Fitting a minibinder to a putative HTH-type transcriptional regulator

How can a small helical protein cover a surface where aromatic rings and a methionine lie among charged side chains? Burying the greasy groups is favorable, but it can strip water from their polar neighbors. This problem is posed by a site, made largely of strands and loops, on a putative HTH-type transcriptional regulator from Eubacteriales.

Target sequence: MAIFHIRKEVGRVMHVEIKVLEEVTDTYAVIYTNRIDEEVLQVVDMIGNTNGVITAIEEEKTIVLRMKDIYMIRVESNKAIIYCKEKKYASKKRLIELEKILKGSFMKISKTTLVNLNYIISAEAAFGGMMCLVLKNGCKDYVSRKYLPDLKKYLGI

Starting binder: QDILEELDEQFENNPEFRSPEDRREFRAPKRELLEYLEENDIEYDEEEREQLIDRFWDAFDDFLEELAEQQ

A model of the two together, with the target as the first chain:
Amino acid sequence: MAIFHIRKEVGRVMHVEIKVLEEVTDTYAVIYTNRIDEEVLQVVDMIGNTNGVITAIEEEKTIVLRMKDIYMIRVESNKAIIYCKEKKYASKKRLIELEKILKGSFMKISKTTLVNLNYIISAEAAFGGMMCLVLKNGCKDYVSRKYLPDLKKYLGI
Amino acid sequence: QDILEELDEQFENNPEFRSPEDRREFRAPKRELLEYLEENDIEYDEEEREQLIDRFWDAFDDFLEELAEQQ
């Protein structure tokens, strides 16, 4: 006789309403809750991540960046620095957190650097068995040997 | 401004690189960097110099890890 324990995950049931209003130019969501808990935060993250946005800080302001605006993210002085076409921004998130948000379009090329795969212009041999990548905005960095196999597979080389 | 001089200073000041083996293994990676810079006529500003130094240490750490895996 098999003995099994049925574990039922009972999450909070959220009522969802959709209102179509002509004056709305960008879709938004509002969560009414009596407390902010893990489930509410997960919904907020899912909504934010499905829009393909990353937040960053500039002069105490929260800046919203879209995945298509981001070329490279590099850890510099223990801070994740987000490089866009002409500007760069600091993030409060760690590189591993940003990697999870940006998966699919970004690849880690070293312990410190994520690159947007859509913006790679060239890849050439460098020193130490590394490869130098150049991006469309002029940013460049080096692919460490440990990360080369995945990048080469993507590039077909 | 001499990137190799700074690498030498950083190596000598790092207590983790005290063995004669570490010193021996440090020479080839330095030569590879110098050859890369010369063969590609790379000129660098201060920001690029700092990047090259950081990437040199990344490559050196990888090199040492591979040696340790070989026994």

All structures and outcomes here are computed predictions, not measurements. The binder has 71 residues and meets the target with helices 2 and 3; every higher-numbered residue named below is the target's. Each variant is built on and compared with the reference, the best design so far, initially the starting binder.

1. Problem: Do L33I, E48K and E65K strengthen predicted binding? Solution: No, it gets far weaker, and no reliable pose emerges. In the reference, L33 rests on the target's F127, E48 grazes K140, and E65 forms a salt bridge with K146. New lysines facing target lysines may be repelled, though the reshaped side chain at 33 could also contribute.

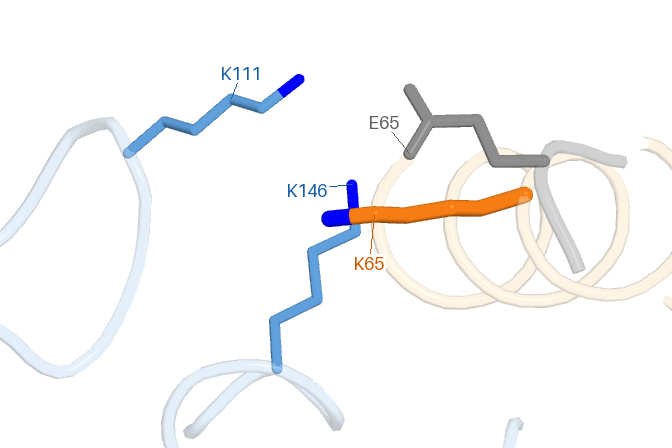
E65K, laid onto the earlier pose near K111 and K146, with the old side chain gray, the new one orange and target residues blue. Only one of the repeated predictions is pictured each time, with dashes for its possible hydrogen bonds; the description keeps to bonds found in a majority of the models.

2. Problem: Is a colleague right that the Y36N, Q51H, E65V variant is predicted to bind more poorly than the reference? Solution: Yes, far more poorly, without a dependable pose. Y36 in helix 2 covers the target's A126, F127 and Y142 and hydrogen-bonds to Y142, a span asparagine probably cannot match. The edits also put at risk Q51's hydrogen bonds to D141 and the K140 backbone, and remove E65's charge.

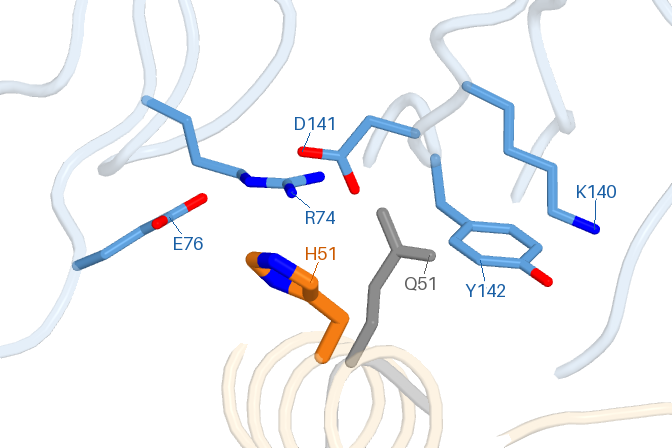
Q51H beside target residues R74, E76, K140, D141 and Y142.

3. Problem: How do E32D and Q51L affect the predicted favorability of binding? Solution: It goes up, and this variant becomes the reference. In helix 2, D32 keeps the hydrogen bond to the target's G128 backbone and adds contact with F127. In helix 3, L51 trades glutamine's hydrogen bonds for packing against R74, K140, D141 and Y142, while E48 settles against K140. Leucine plausibly suits the ring and the carbon stems of these side chains, but either edit could supply the gain.

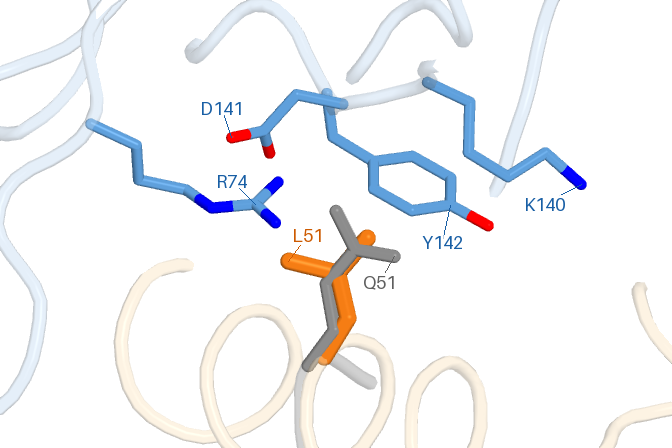
Q51L among target residues R74, K140, D141 and Y142.

4. Problem: Are R55K, F56R and A59L predicted to harm or help the complex? Solution: They harm it greatly, leaving no trustworthy pose. In the reference, helix 3's R55 pairs with the target's D141, hydrogen-bonds to T112 and lies against Y142, despite the nearby positive R74. Lysine may not reproduce that network. The other edits put a charge near F127 and more bulk at M130.

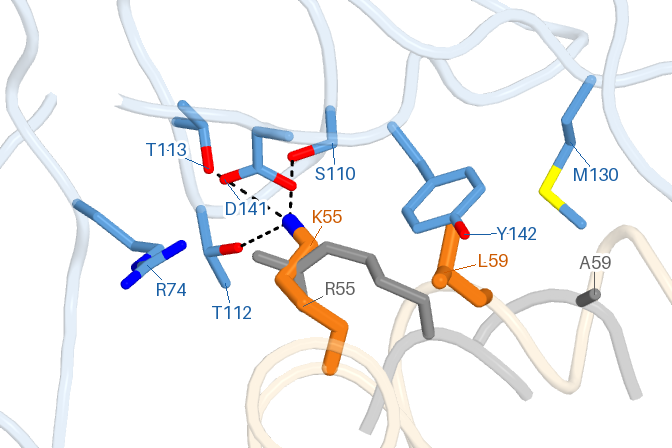
R55K and A59L near target residues including T112, M130, D141 and Y142.

5. Problem: Which way does predicted affinity move with D32L and L51F? Solution: Sharply downward. L32 loses the hydrogen bond to the target's G128 and only brushes F127. F51 still meets R74, D141 and Y142, but not K140. The E47–K88 salt bridge, E48's contact with K140 and R55's bond to T112 also go, suggesting that these greasier side chains unsettle the fit.

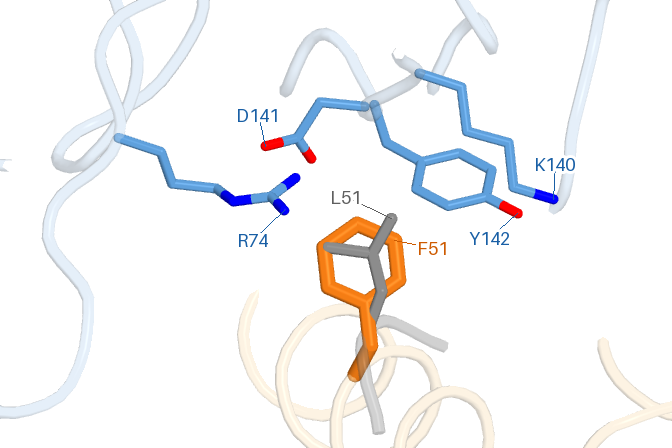
L51F against target residues R74, K140, D141 and Y142.

6. Problem: How does predicted affinity change with Q1M, P29L and F63L? Solution: It rises, and this variant becomes the reference. L29 lightly touches the target's F127 and G128, where proline had no lasting contact. Positions 1 and 63 stay off the target, and the E47–K88 and E65–K146 salt bridges disappear. The contacts hardly explain the gain; replacing proline might steady helix 2.

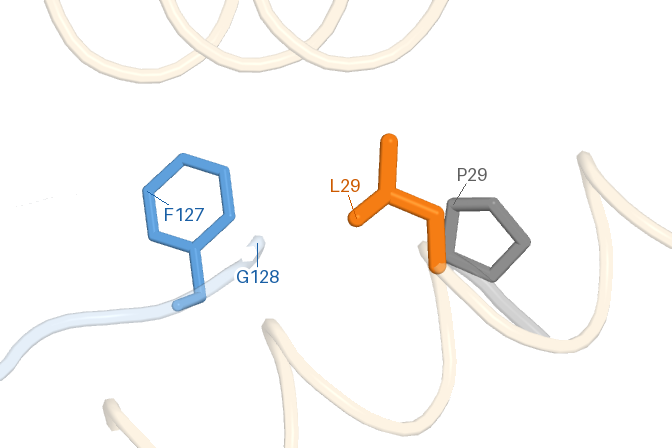
P29L near target residues F127 and G128.

7. Problem: Do Y36L and A59Y strengthen predicted binding? Solution: No, it becomes much weaker. L36 keeps the target's A126 and F127 but loses both packing and hydrogen bonding with Y142, and L51 leaves R74. Y59 reaches beyond M130 to G128 and hydrogen-bonds to R145, while L29 gains F127 and D62 pairs with K111. These additions apparently cannot offset the lost contacts or possible crowding at 59.

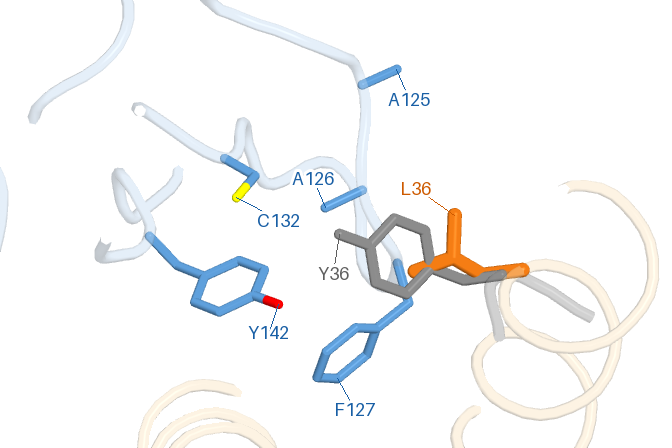
Y36L beside target residues including A126, F127 and Y142.

8. Problem: Is the D32L, R55W, E66Y variant predicted to bind more poorly than the reference, as a colleague suspects? Solution: Yes, by a wide margin, with no convincing pose. Leucine lacks D32's hydrogen-bonding group for the target's G128, and neutral aromatics cannot form the R55–D141 or E66–R145 salt bridges. Any of these losses could matter.

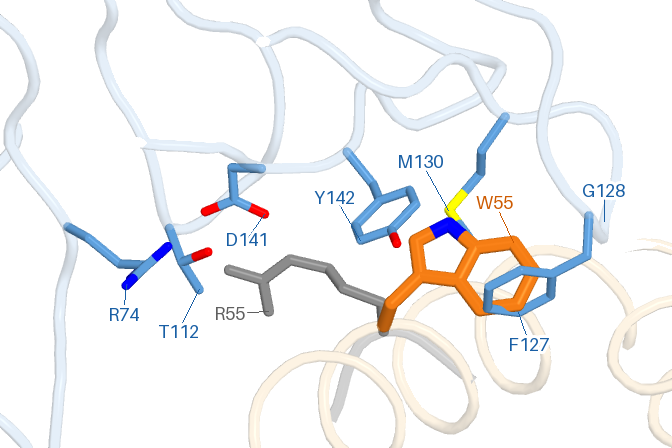
R55W, laid onto the earlier pose near target residues including R74, T112, D141 and Y142.

9. Problem: How do E25I, R31A and L33F affect the predicted favorability of binding? Solution: It is essentially unaffected, so the reference stays. Positions 25 and 31 of helix 2 do not engage the target, and F33 meets F127 as leucine does. E47 regains K88, but F56 loses F127 and L51 loses D141 and Y142. The new ring seems to redistribute packing without improving it.

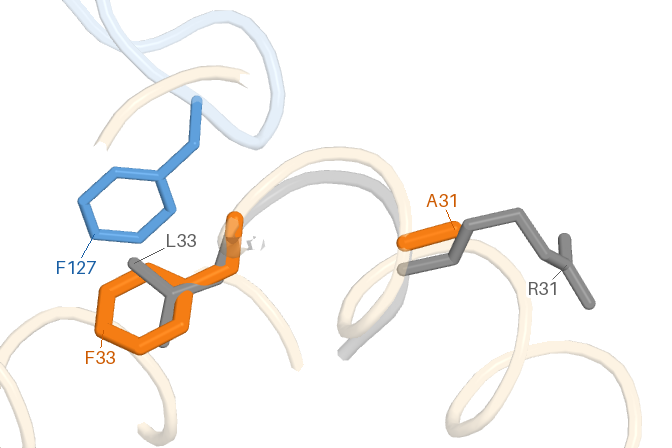
L33F and R31A, with the target's F127.

10. Problem: Are L51Q, F56L and L63R predicted to harm or help the complex? Solution: They harm it. Q51 restores hydrogen bonds to the target's D141 and K140 backbone but gives up packing on R74 and K140. L56 keeps contact with F127, and L52 joins it. R63 brings a positive charge close to R145, so repulsion and poorer packing at 51 are both plausible causes.

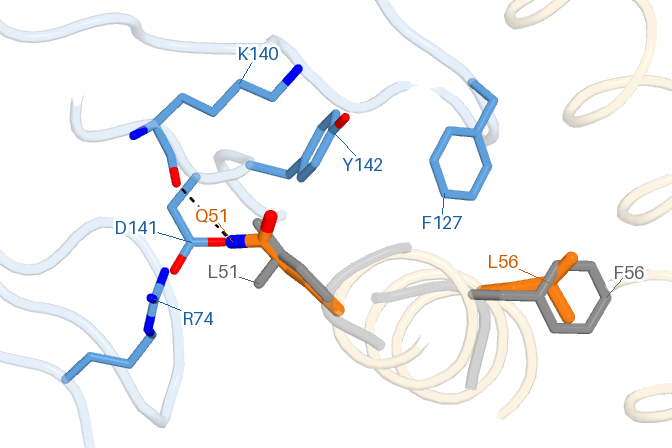
L51Q and F56L with target residues R74, F127, K140, D141 and Y142.

11. Problem: Which way does predicted affinity move with L33Y, A59I and E65K? Solution: Far downward, and no clear pose is found. Tyrosine adds a hydroxyl to the nonpolar contact with the target's F127, isoleucine may crowd M130 where alanine fits, and lysine reverses a charge that just reaches K111. Their effects cannot be separated.

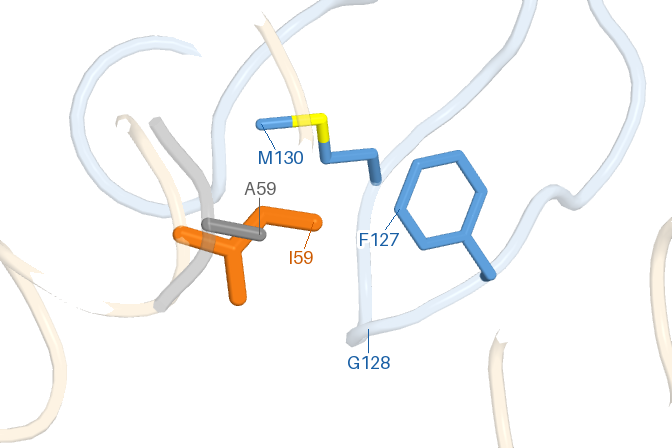
A59I near target residues F127, G128 and M130.

12. Problem: How does predicted affinity change with D58E and Q70A? Solution: It holds steady, and neither edit is kept. In helix 3, D58 has no persistent target contact, whereas the longer E58 lies against S110, K111 and S144 and hydrogen-bonds to S144 and the K111 backbone. Position 70 stays clear, and E47 approaches the like-charged E76. The new bonds may merely replace bonds to water.

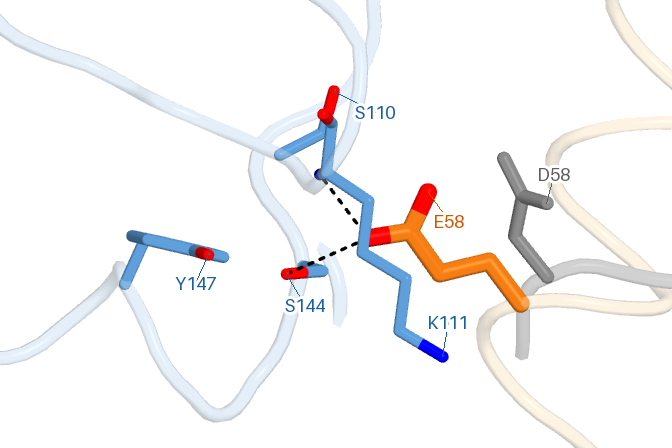
D58E with target residues S110, K111, S144 and Y147.

13. Problem: Do Q10R and D58E strengthen predicted binding? Solution: No, it stays about the same. Position 10 in helix 1 is out of contact before and after. E58 again reaches the target's S110, K111 and S144, while Y36 loses its hydrogen bond to Y142. That bond alone may therefore be less important than the tyrosine's packing.

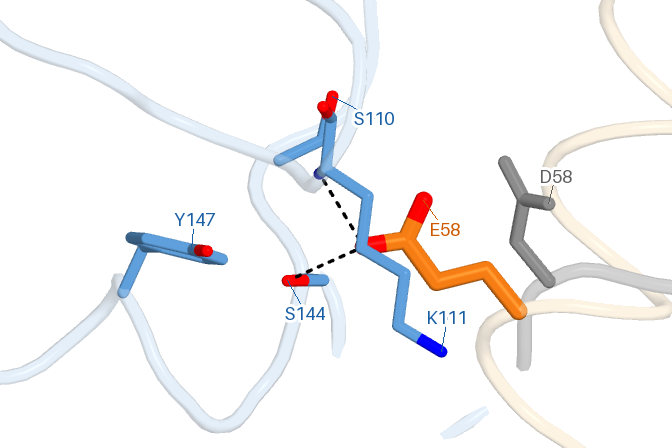
D58E beside the target's S110, K111, S144 and Y147.

14. Problem: Is a colleague right to expect poorer predicted binding from N13A and D58E? Solution: No, it is comparable to the reference. Helix 1's position 13 remains off the interface, and E58 makes the same bonds to the target's K111 and S144. With no contact lost elsewhere, this strengthens the inference that E58 adds little.

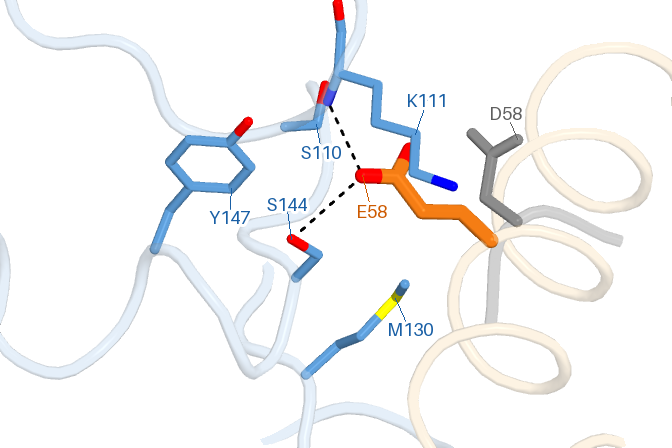
D58E near target residues including K111, M130 and S144.

15. Problem: How do E47A and D58E affect the predicted favorability of binding? Solution: It is about unchanged. E47 in helix 3 has no stable partner in the reference, and neither does alanine. E58 repeats its contacts, while D62 touches the target's K146 and E65 forms a salt bridge with it. Such polar contacts, probably well exposed to water, seem to earn little.

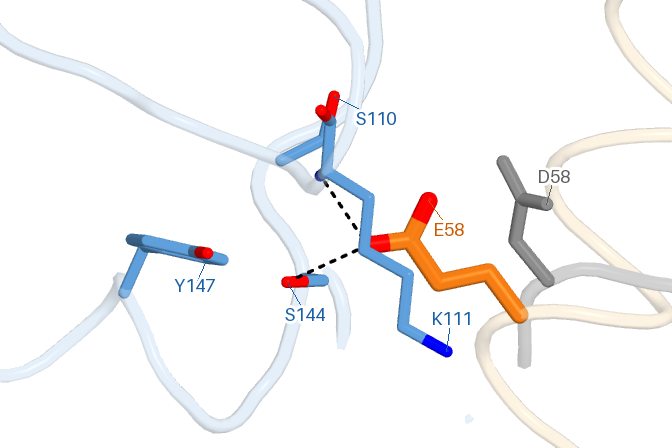
D58E alongside target residues S110, K111, S144 and Y147.

16. Problem: Are L51Y, R55M and F56N predicted to harm or help the complex? Solution: They harm it severely, and the pose becomes uncertain. Tyrosine may be too large for leucine's place beside the target's R74 and Y142. Methionine cannot supply R55's salt bridge to D141, and asparagine offers F127 little of F56's nonpolar surface.

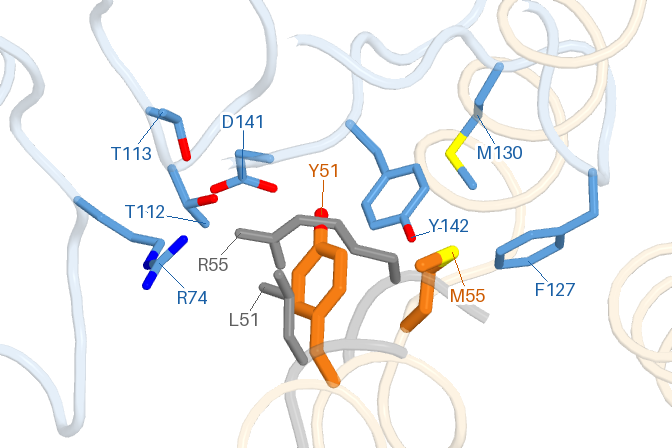
L51Y and R55M, laid onto the earlier pose near target residues including R74, T112, D141 and Y142.

17. Problem: Which way does predicted affinity move with L33F and E43V? Solution: It stays roughly put. Loop position 43 remains off the target, and F33 takes over leucine's contact with F127. Again F56 loses F127 and L51 loses D141 and Y142, while E47 pairs with K88 but nears E76. The ring appears tolerated without being an advantage.

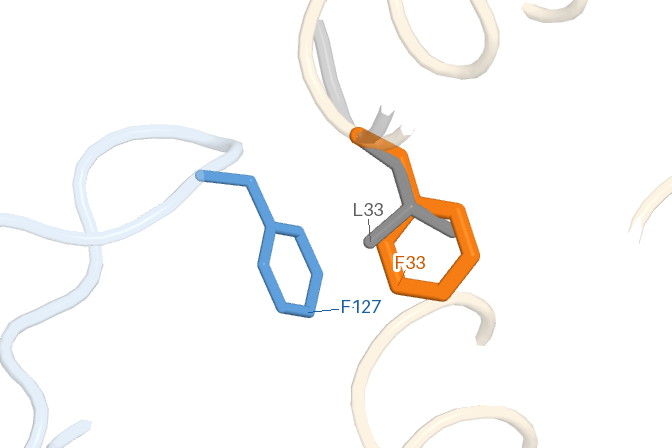
L33F against the target's F127.

18. Problem: How does predicted affinity change with E48P and L51N? Solution: It falls steeply. P48 loses the salt bridge with the target's K140 and may distort helix 3. N51 touches R74 and hydrogen-bonds to D141 but no longer covers K140 or Y142. R55 moves away from the like-charged R74, evidently too little relief to compensate.

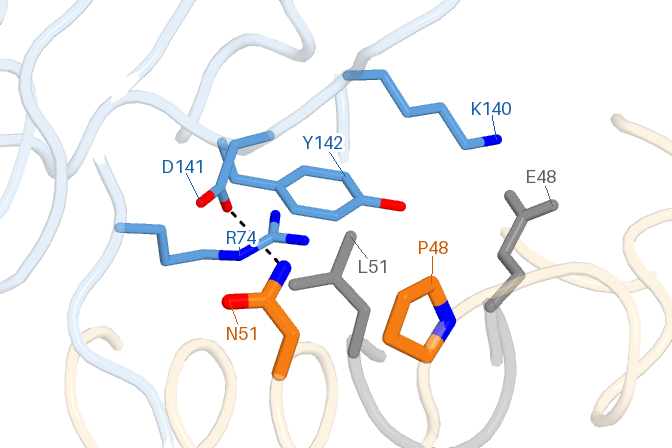
L51N and E48P with target residues R74, K140, D141 and Y142.

19. Problem: Do R31A, L33F and W57F strengthen predicted binding? Solution: No, it remains about the same, and the reference stands. Positions 31 and 57 stay out of contact. F33 rests on the target's F127 in place of leucine, and L51 again slips off Y142, consistent with an even trade in packing.

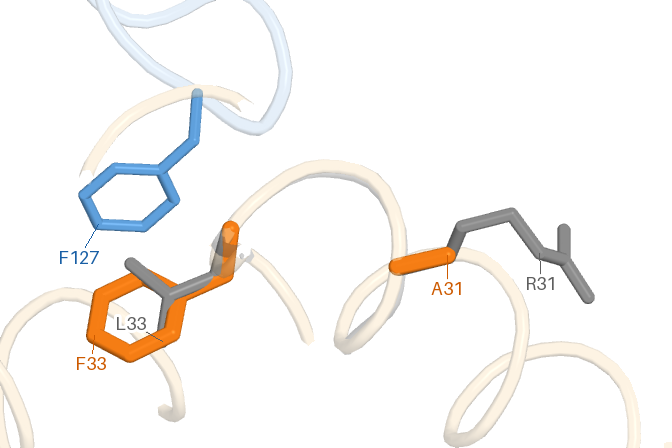
L33F and R31A shown with target residue F127.

The best design overall is variant 6, carrying Q1M, P29L, E32D, Q51L and F63L. It is predicted to bind far better than the start, with a confidently modeled interface.

Final binder: MDILEELDEQFENNPEFRSPEDRREFRALKRDLLEYLEENDIEYDEEERELLIDRFWDAFDDLLEELAEQQ

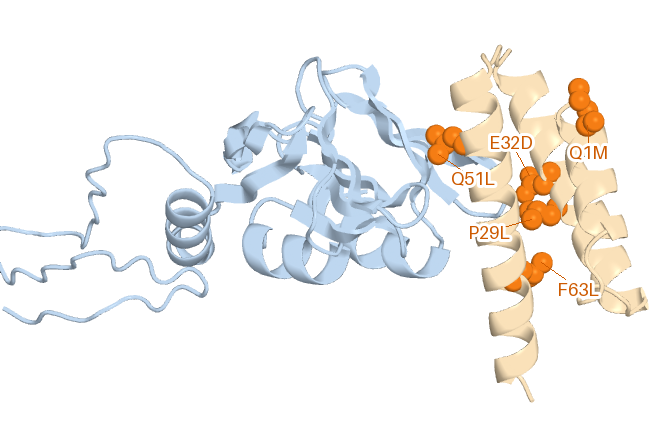
The final complex, with the target pale blue, the binder pale orange and side chains that differ from the start as orange spheres.

What does this target want from a binder? Because edits come in groups, the preferences are inferences. The predictions favor nonpolar cover for the target's F127 and Y142: leucine or phenylalanine at binder position 33, tyrosine at 36, leucine at 52 and phenylalanine at 56. At 51 they favor leucine, lying across R74, K140, D141 and Y142, over polar or aromatic replacements. At 59 they favor a small alanine against M130.

The favored polar contacts are aspartate at 32 for the G128 backbone and arginine at 55 for D141 and T112, flanked by glutamates at 48 and 66 for K140 and R145. Leucines at 29 and 63 and methionine at 1 accompany a predicted gain without a clear interface role.

The predictions discourage replacing Y36 or R55, enlarging A59, putting leucine at 32 or proline at 48, and adding positive charges opposite the target's lysines and arginines. Extra hydrogen bonds from position 58 bring no predicted benefit, so a new contact is not necessarily an improvement.